Engineer: What surface of the target, a heme-binding protein, does this nanobody cover? Here are the sequences.

Target: MRKIITHEAAFAALEAGAKKAREICEPSSLAIVDAGGNLLAFMRVDDAALATGDIAEGKAYTALALRSPTSNWLEIVQPGGALFGLEALGGKKPFVVFGGGLPVVTDGKVIGGVGVSGGPVDADVAIATAMTEALQISLA

Starting binder: QLQLVESGGGLVQAGGSMRLSCAASGSISSIVAGWHRQAPGKQRELVAAIINDVPGYMDSVKGRFTISRDNTKNTVYLQMNSLKVEDTAVYYCARGILGDDLKSYWGQGTQVTVSS

Predicted structure:
Amino acid sequence: MRKIITHEAAFAALEAGAKKAREICEPSSLAIVDAGGNLLAFMRVDDAALATGDIAEGKAYTALALRSPTSNWLEIVQPGGALFGLEALGGKKPFVVFGGGLPVVTDGKVIGGVGVSGGPVDADVAIATAMTEALQISLA
Amino acid sequence: QLQLVESGGGLVQAGGSMRLSCAASGSISSIVAGWHRQAPGKQRELVAAIINDVPGYMDSVKGRFTISRDNTKNTVYLQMNSLKVEDTAVYYCARGILGDDLKSYWGQGTQVTVSS
């Protein structure tokens, strides 16, 4: 039976992400999607811009759907790149093709995604990394 | 050194079918391939992509076009069914190399003409 992200694990990951966001002073939205791509958990840290919510959810979904960190796509989606226009292939909503989304992987399988939006891409990735680390501890 | 060889284009009647092929020379570890098209007077657009064996399509071709990959032949295909005059374009294969910089490689393009 494949492991699933429980709501308890998701809540712990949101707390870890919020803590990291405070430590680096980057108010952010934090999103976790399950293996089906459905929103499982969400938090907008105080003072994060309203627009960051949809972006964080899009990053979480994209990381799950494409089975890769969303930072992997940045160069290949530029004009002249093999996947220029990839955003439009996301179905109901565009793929988000810049950093801040990470797949949640256990036993070699992608079981969900996390996404963070608020500050520079490096900050988004740092917060998302803290979230995935907390998920790995919770699911161990 | 990656080289892409496209084949399969030509003239087809509306409602017909056509299969494009994009063969790569040499050994590659590629998880990314895409088919783009450029119609006369239009910008080039991504029509279909396959990423980690996950296919994706632009809305106007969903249900009519299928992208697939045969790793034993190092070839990516675009099966085009129920062709419309609006599908007339030069079709380009593009592939990404898995690695530190995800370099992109392009074929020369093949003309697809759909007549009414």

Analyst: It covers a largely hydrophobic patch of helices and loops, including the target's Leu66, Trp73, Ile76, Leu83, Leu86 and Leu89. Alongside it, the binder's His36, Ser104 and Trp106 hydrogen-bond to the backbone of the target's Gly80 to Ala82 loop. Numbering is sequential along each chain. All structures and outcomes here are computed, not measured.

Engineer: Is mutating the binder's glycine 34 to serine an improvement on the start?

Analyst: No, it's predicted to be on par. This CDR1 position goes from grazing target Ala82 to hydrogen-bonding with its backbone. Elsewhere, binder Leu102 gains target Trp73, while binder Leu46 loses target Leu83. The start remains the current lead.

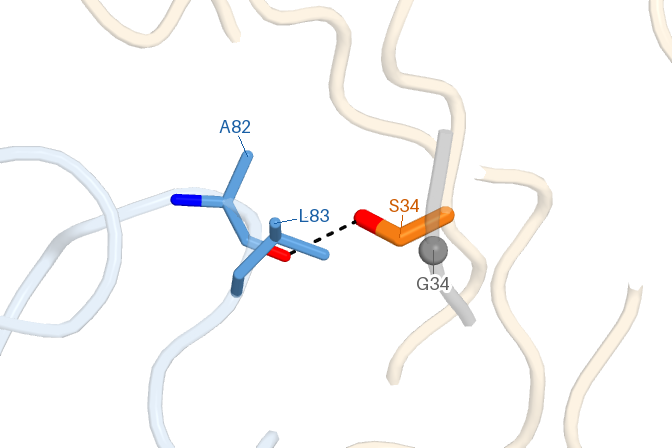
Glycine 34 to serine beside target Ala82 and Leu83, with the old side chain gray, the new orange and target residues blue. Only one of the repeated predictions is pictured each time, with dashes for its possible hydrogen bonds; the discussion ignores those that don't recur across predictions.

Engineer: How do you rate methionine 58 to aspartate with glycine 96 to valine?

Analyst: Harmful to predicted binding, most likely. CDR2 position 58 only brushes target Leu89 either way, while Val96 in CDR3 presses on target Ile76, which glycine hardly reached. This step can't separate their effects.

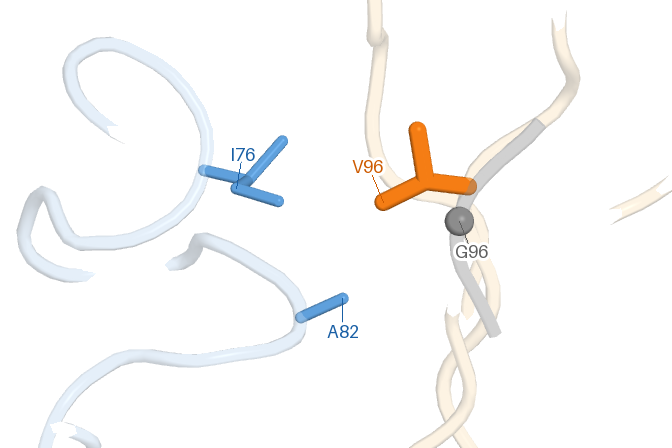
Glycine 96 to valine, with target Ile76 and Ala82.

Engineer: Does isoleucine 51 to tryptophan with leucine 102 to isoleucine make a poorer binder?

Analyst: Yes, far poorer in the prediction, with no reliable placement on the target. In the lead, CDR2's Ile51 nestles among target Leu66, Trp73, Leu83 and Leu86, and CDR3's Leu102 meets target Ile76. Tryptophan may be too large for that cluster, though it isn't tested alone.

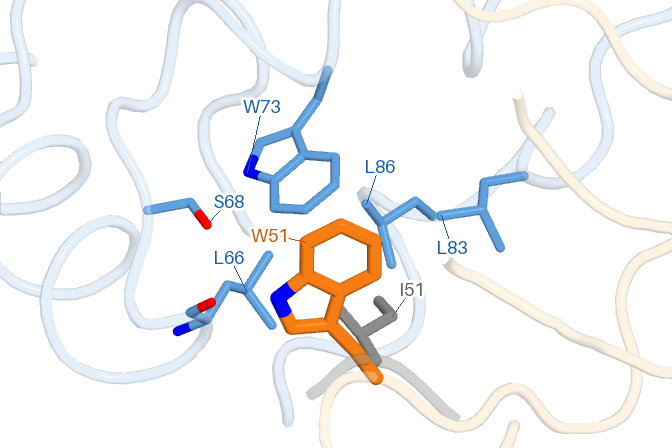
Isoleucine 51 to tryptophan, laid onto the earlier pose, with target Leu66, Trp73, Leu83 and Leu86.

Engineer: Would arginine 95 to glutamine with leucine 102 to serine bind less well?

Analyst: No, it's expected to bind better, and becomes the current lead. In CDR3, position 95 still skims target Ala82. Ser102 gives up leucine's packing against target Ile76, and binder Leu98 takes it over, so the loop may settle more comfortably. Binder Asn52 loses a hydrogen bond to target Arg67. Neither mutation can be credited separately.

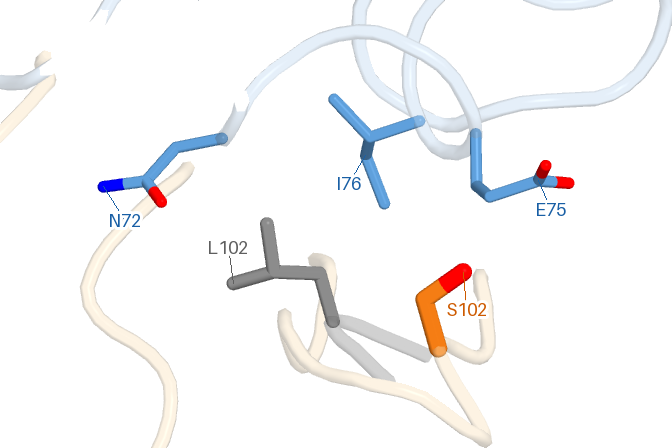
Leucine 102 to serine, with target Asn72, Glu75 and Ile76.

Engineer: Does glycine 34 to leucine with glutamine 95 to phenylalanine enhance affinity?

Analyst: No, computed affinity is greatly diminished, and no trustworthy pose emerges. Both original residues lie at the edge of target Ala82, where the added bulk may not fit.

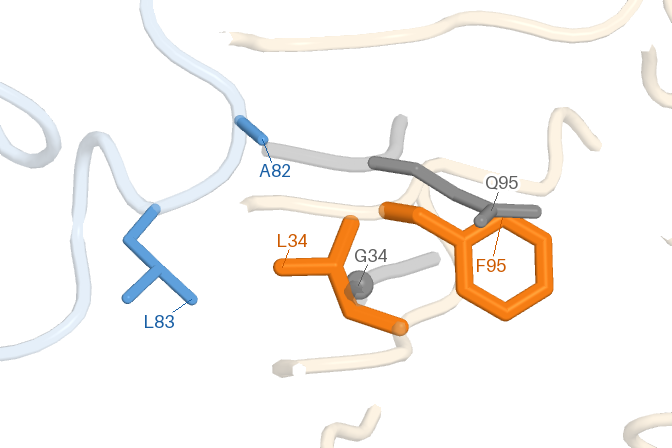
Glycine 34 to leucine and glutamine 95 to phenylalanine, with target Ala82 and Leu83.

Engineer: Would serine 104 to tyrosine bind better or worse?

Analyst: Far worse, as modelled. CDR3's Ser104 rests against target Gly81 and Ala82, hydrogen-bonding to the latter's backbone. Tyrosine bonds instead to the backbone of target Glu75 and Ile76, and binder Leu98 loses its hold on that isoleucine. A small hydroxyl side chain seems to suit this loop better.

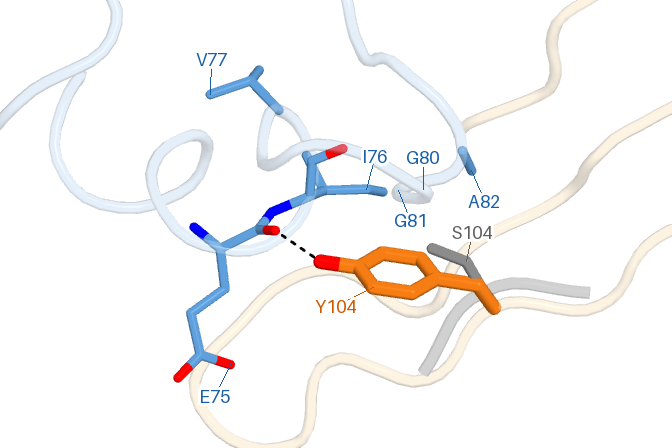
Serine 104 to tyrosine, with target Glu75, Ile76, Gly81 and Ala82.

Engineer: Is valine 32 to glycine with alanine 49 to leucine an improvement?

Analyst: No, it's a predicted setback. Leu49 in CDR2 reaches target Leu83, Leu86 and Leu89 more fully than alanine, but CDR1 loses Val32's packing against target Leu83. Binder Leu46 and Leu98 also shed contacts, so the new packing may come at the expense of the old.

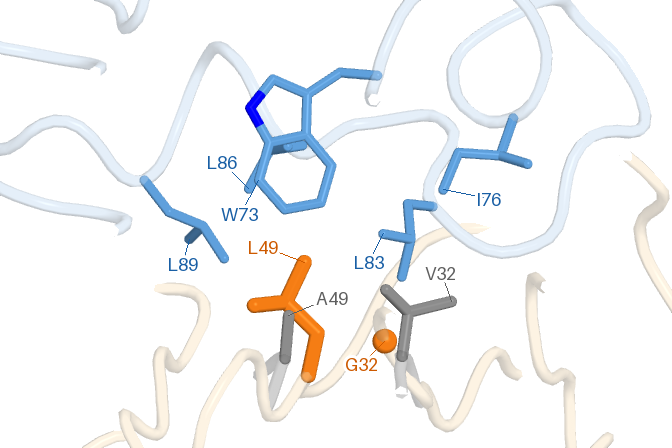
Valine 32 to glycine and alanine 49 to leucine, with target Leu83, Leu86 and Leu89.

Engineer: How would you rate alanine 33 to tryptophan with asparagine 52 to serine?

Analyst: Most likely harmful, by the computation. Trp33 in CDR1 only grazes target Leu83, as alanine did, while Ser52 in CDR2 drops asparagine's light contact with target Leu66, Arg67 and Ser68. These small changes don't clearly explain the loss.

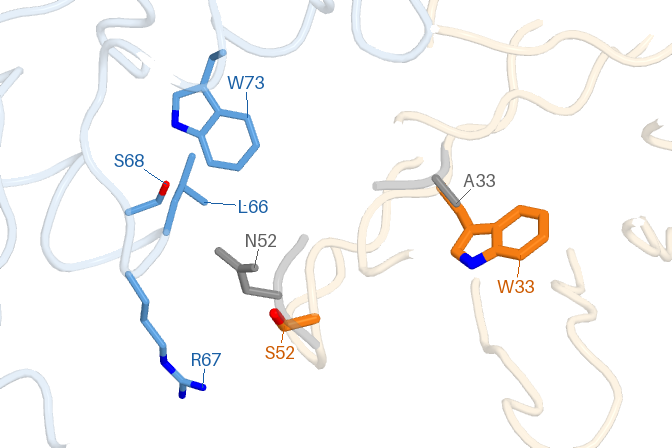
Alanine 33 to tryptophan and asparagine 52 to serine, with target Leu66, Arg67, Ser68 and Trp73.

Engineer: Is the valine 54 to tyrosine variant a poorer binder?

Analyst: No, it's modelled as equivalent, so the lead stays. This CDR2 residue still lies against target Arg67 and adds a hydrogen bond to it, perhaps offset by binder Ile51 losing target Leu66.

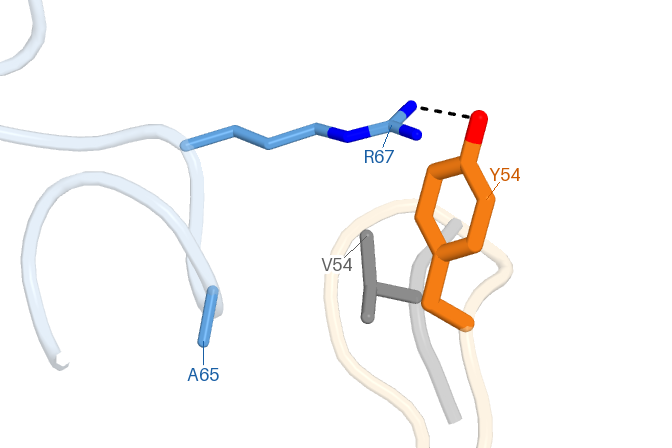
Valine 54 to tyrosine, with target Ala65 and Arg67.

Engineer: Would glycine 96 to valine alone bind less well than the current lead?

Analyst: Yes, much less well, the prediction says. Valine again turns a faint contact with target Ile76 into packing, but binder Leu98 loses both target Trp73 and Ile76. Glycine probably gives CDR3 the room or flexibility to seat that leucine.

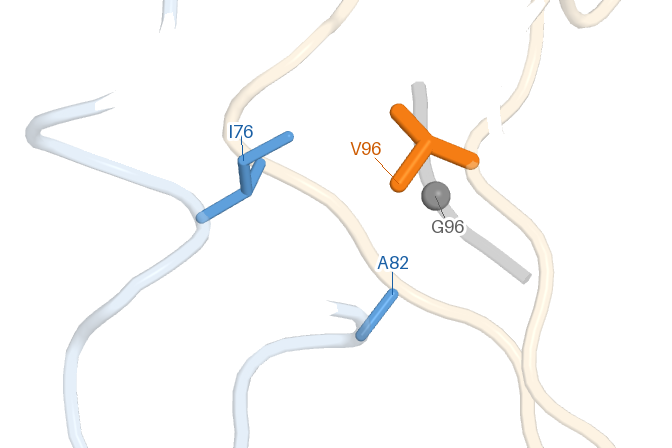
Glycine 96 to valine, with target Ile76 and Ala82.

Engineer: Does glycine 56 to leucine enhance affinity?

Analyst: Yes, predicted affinity is enhanced, making this the current lead. Glycine scarcely reached target Leu89, whereas leucine extends from CDR2 to target Leu66, Leu89 and Phe95, plausibly burying more hydrophobic surface. Binder Asn52 also gains a hydrogen bond to target Ser68.

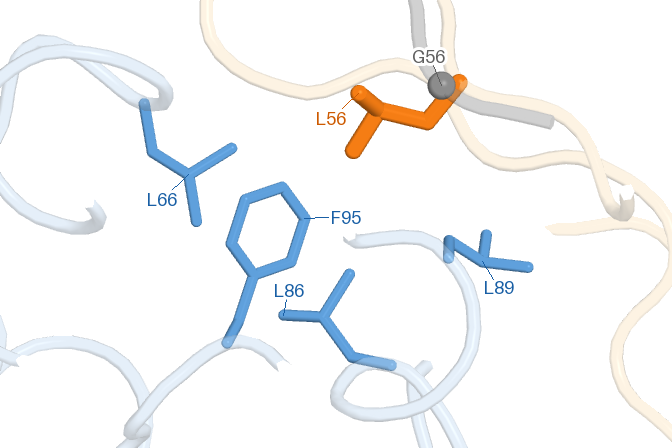
Glycine 56 to leucine, with target Leu66, Leu86, Leu89 and Phe95.

Engineer: Would leucine 98 to lysine bind better or worse?

Analyst: Neither; it's computed to be about the same, and isn't kept. Lysine exchanges target Trp73 and Ile76 for target Asn72, and binder Ser102 loses a hydrogen bond to target Glu75. So losing Leu98's packing may not fully explain the earlier setbacks.

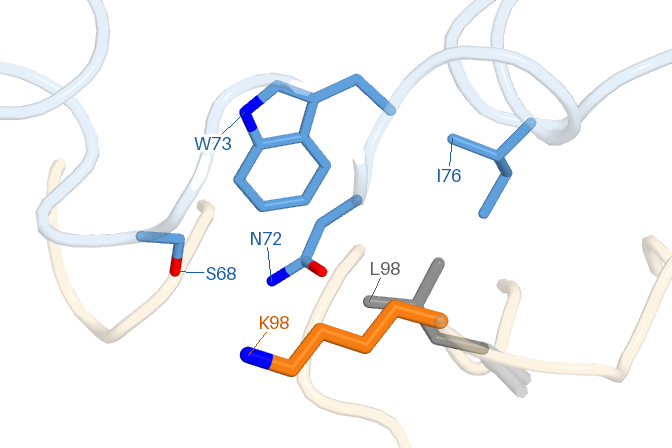
Leucine 98 to lysine, with target Asn72, Trp73 and Ile76.

Engineer: Is valine 32 to tyrosine with isoleucine 51 to leucine an improvement?

Analyst: No, modelled binding is worse. Tyr32 adds target Ile76 and Ala82 to valine's contact with target Leu83, and Leu51 keeps isoleucine's partners. However, binder Asn52 and Ser102 lose hydrogen bonds to target Ser68 and Glu75, suggesting that the new shapes disturb the fit.

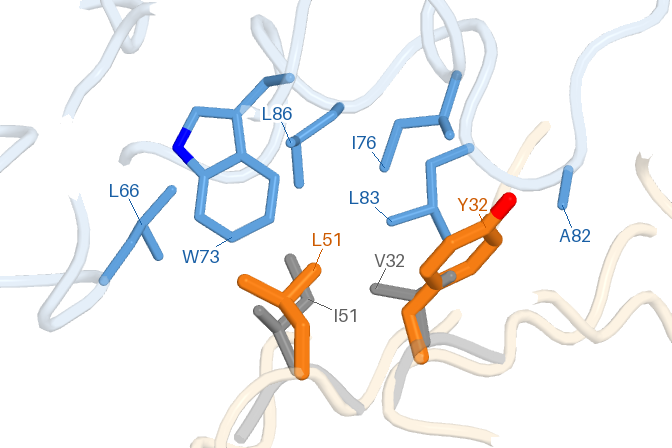
Valine 32 to tyrosine and isoleucine 51 to leucine, with target Leu66, Trp73, Ile76 and Leu83.

Engineer: How do you rate aspartate 100 to lysine?

Analyst: Most likely neutral, as predicted, so aspartate stays. It only skims target Glu75 from CDR3, and lysine finds no lasting partner despite its positive charge. Binder Ser102 loses its bond to that glutamate.

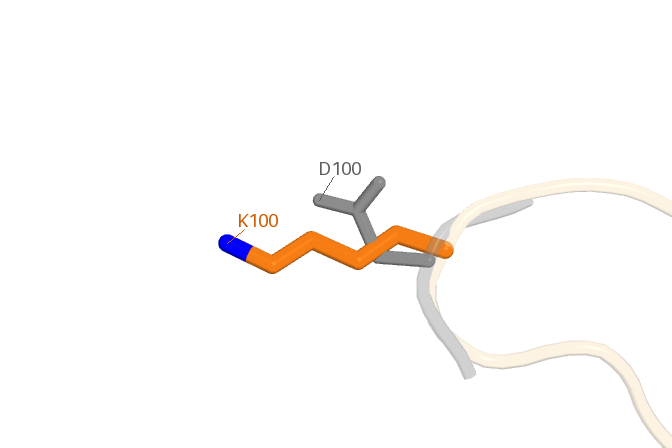
Aspartate 100 to lysine, with no target residue near enough to draw.

Engineer: Does asparagine 52 to isoleucine with serine 104 to tyrosine make a poorer binder?

Analyst: Yes, it's predicted to be far poorer. Ile52 forfeits hydrogen bonds to target Leu66 and Ser68, and Tyr104 the one to target Ala82. A new salt bridge between binder Asp53 and target Arg67 apparently can't compensate.

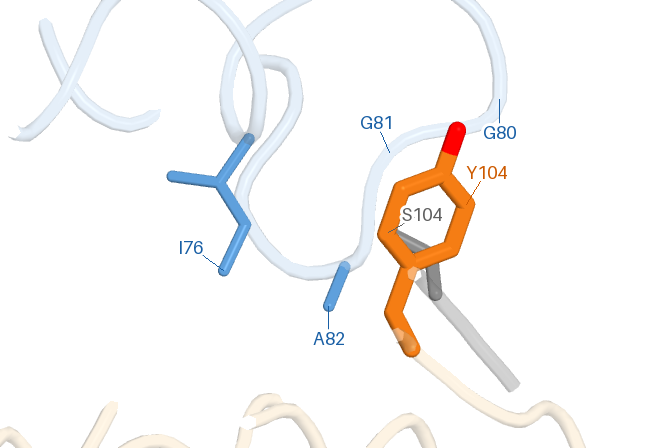
Serine 104 to tyrosine, with target Ile76, Gly80, Gly81 and Ala82.

Engineer: Would proline 55 to lysine bind less well?

Analyst: No, it's expected to bind better, and becomes the current lead. Neither residue holds a steady target contact. Binder Val32 gains target Ile76, while binder Asn52 loses its hydrogen bonds. Removing proline might relax CDR2, but the contacts don't explain the gain.

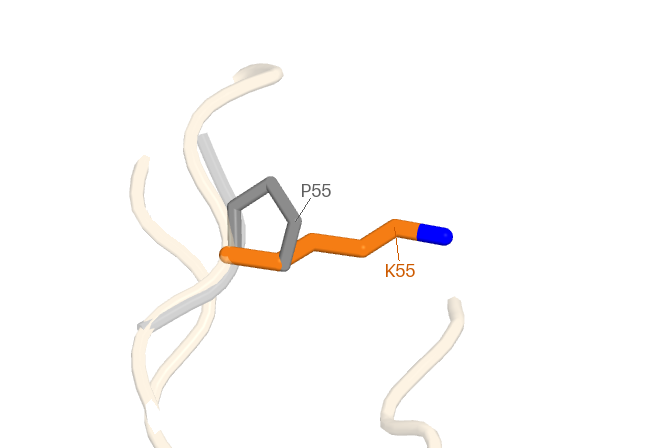
Proline 55 to lysine, with no target residue near enough to draw.

Engineer: Does tyrosine 57 to asparagine with serine 102 to aspartate enhance affinity?

Analyst: No, computed affinity is comparable, and this step isn't kept. CDR2 position 57 brushes target Leu89 either way. Asp102 sits closer against target Glu75 than serine did, though like charges offer no attraction.

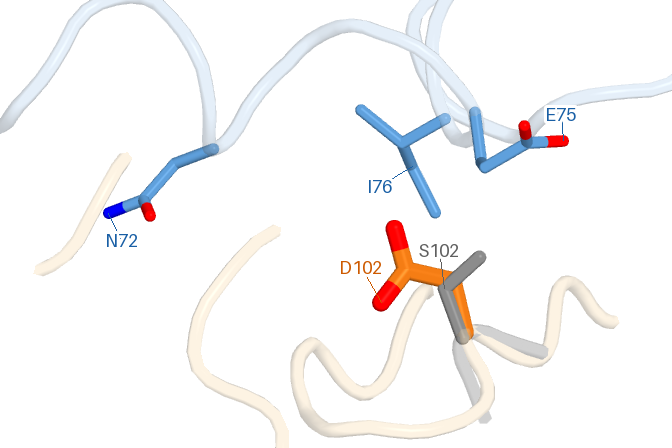
Serine 102 to aspartate, with target Asn72, Glu75 and Ile76.

Engineer: Would serine 102 to tyrosine bind better or worse?

Analyst: Neither; predicted binding is about the same. Tyrosine lies against target Glu75 and Ile76, which serine only grazed, and hydrogen-bonds to the glutamate's backbone without evident benefit. Serine stays.

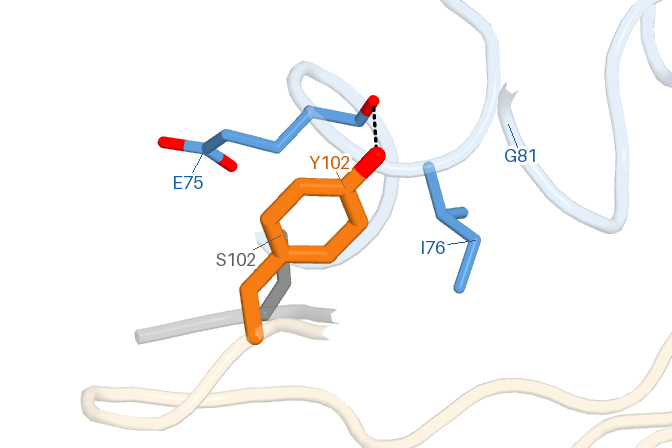
Serine 102 to tyrosine, with target Glu75, Ile76 and Gly81.

Engineer: Which design is best overall?

Analyst: The one combining arginine 95 to glutamine, leucine 102 to serine, glycine 56 to leucine and proline 55 to lysine. It's predicted to bind far better than the start, with a confidently modelled interface.

Its sequence: QLQLVESGGGLVQAGGSMRLSCAASGSISSIVAGWHRQAPGKQRELVAAIINDVKLYMDSVKGRFTISRDNTKNTVYLQMNSLKVEDTAVYYCAQGILGDDSKSYWGQGTQVTVSS

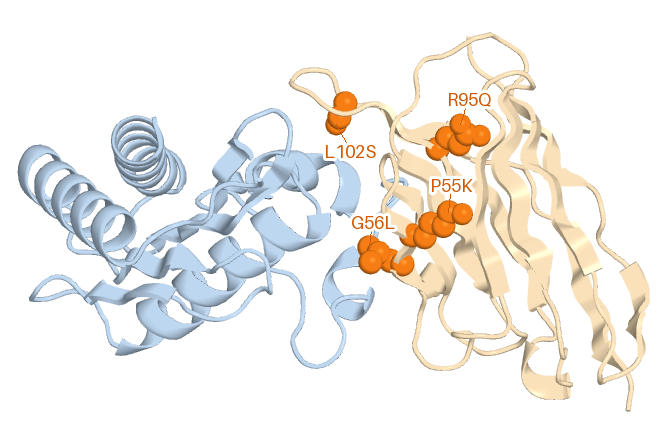
The final complex, target pale blue and binder pale orange, with side chains that differ from the start as orange spheres.

Engineer: What does this target want from a binder?

Analyst: The predictions favor aliphatic side chains over its hydrophobic patch, supplied by binder Val32, Leu46, Ile51 and Leu56. Binder Leu98 joins them, though lysine is tolerated there. They also favor hydrogen bonds from binder His36, Ser104 and Trp106 to the backbone of the target's Gly80 to Ala82 loop.

In the binder, they prefer lysine to proline at 55 and favor Gln95 with Ser102 as a pair, while positions 54, 100 and 102 allow some variety. They argue for keeping Gly96, avoiding tyrosine at 104 and, from paired mutations only, avoiding added bulk at 34 and 51. Extra contacts alone don't ensure better predicted binding, especially when they displace existing ones.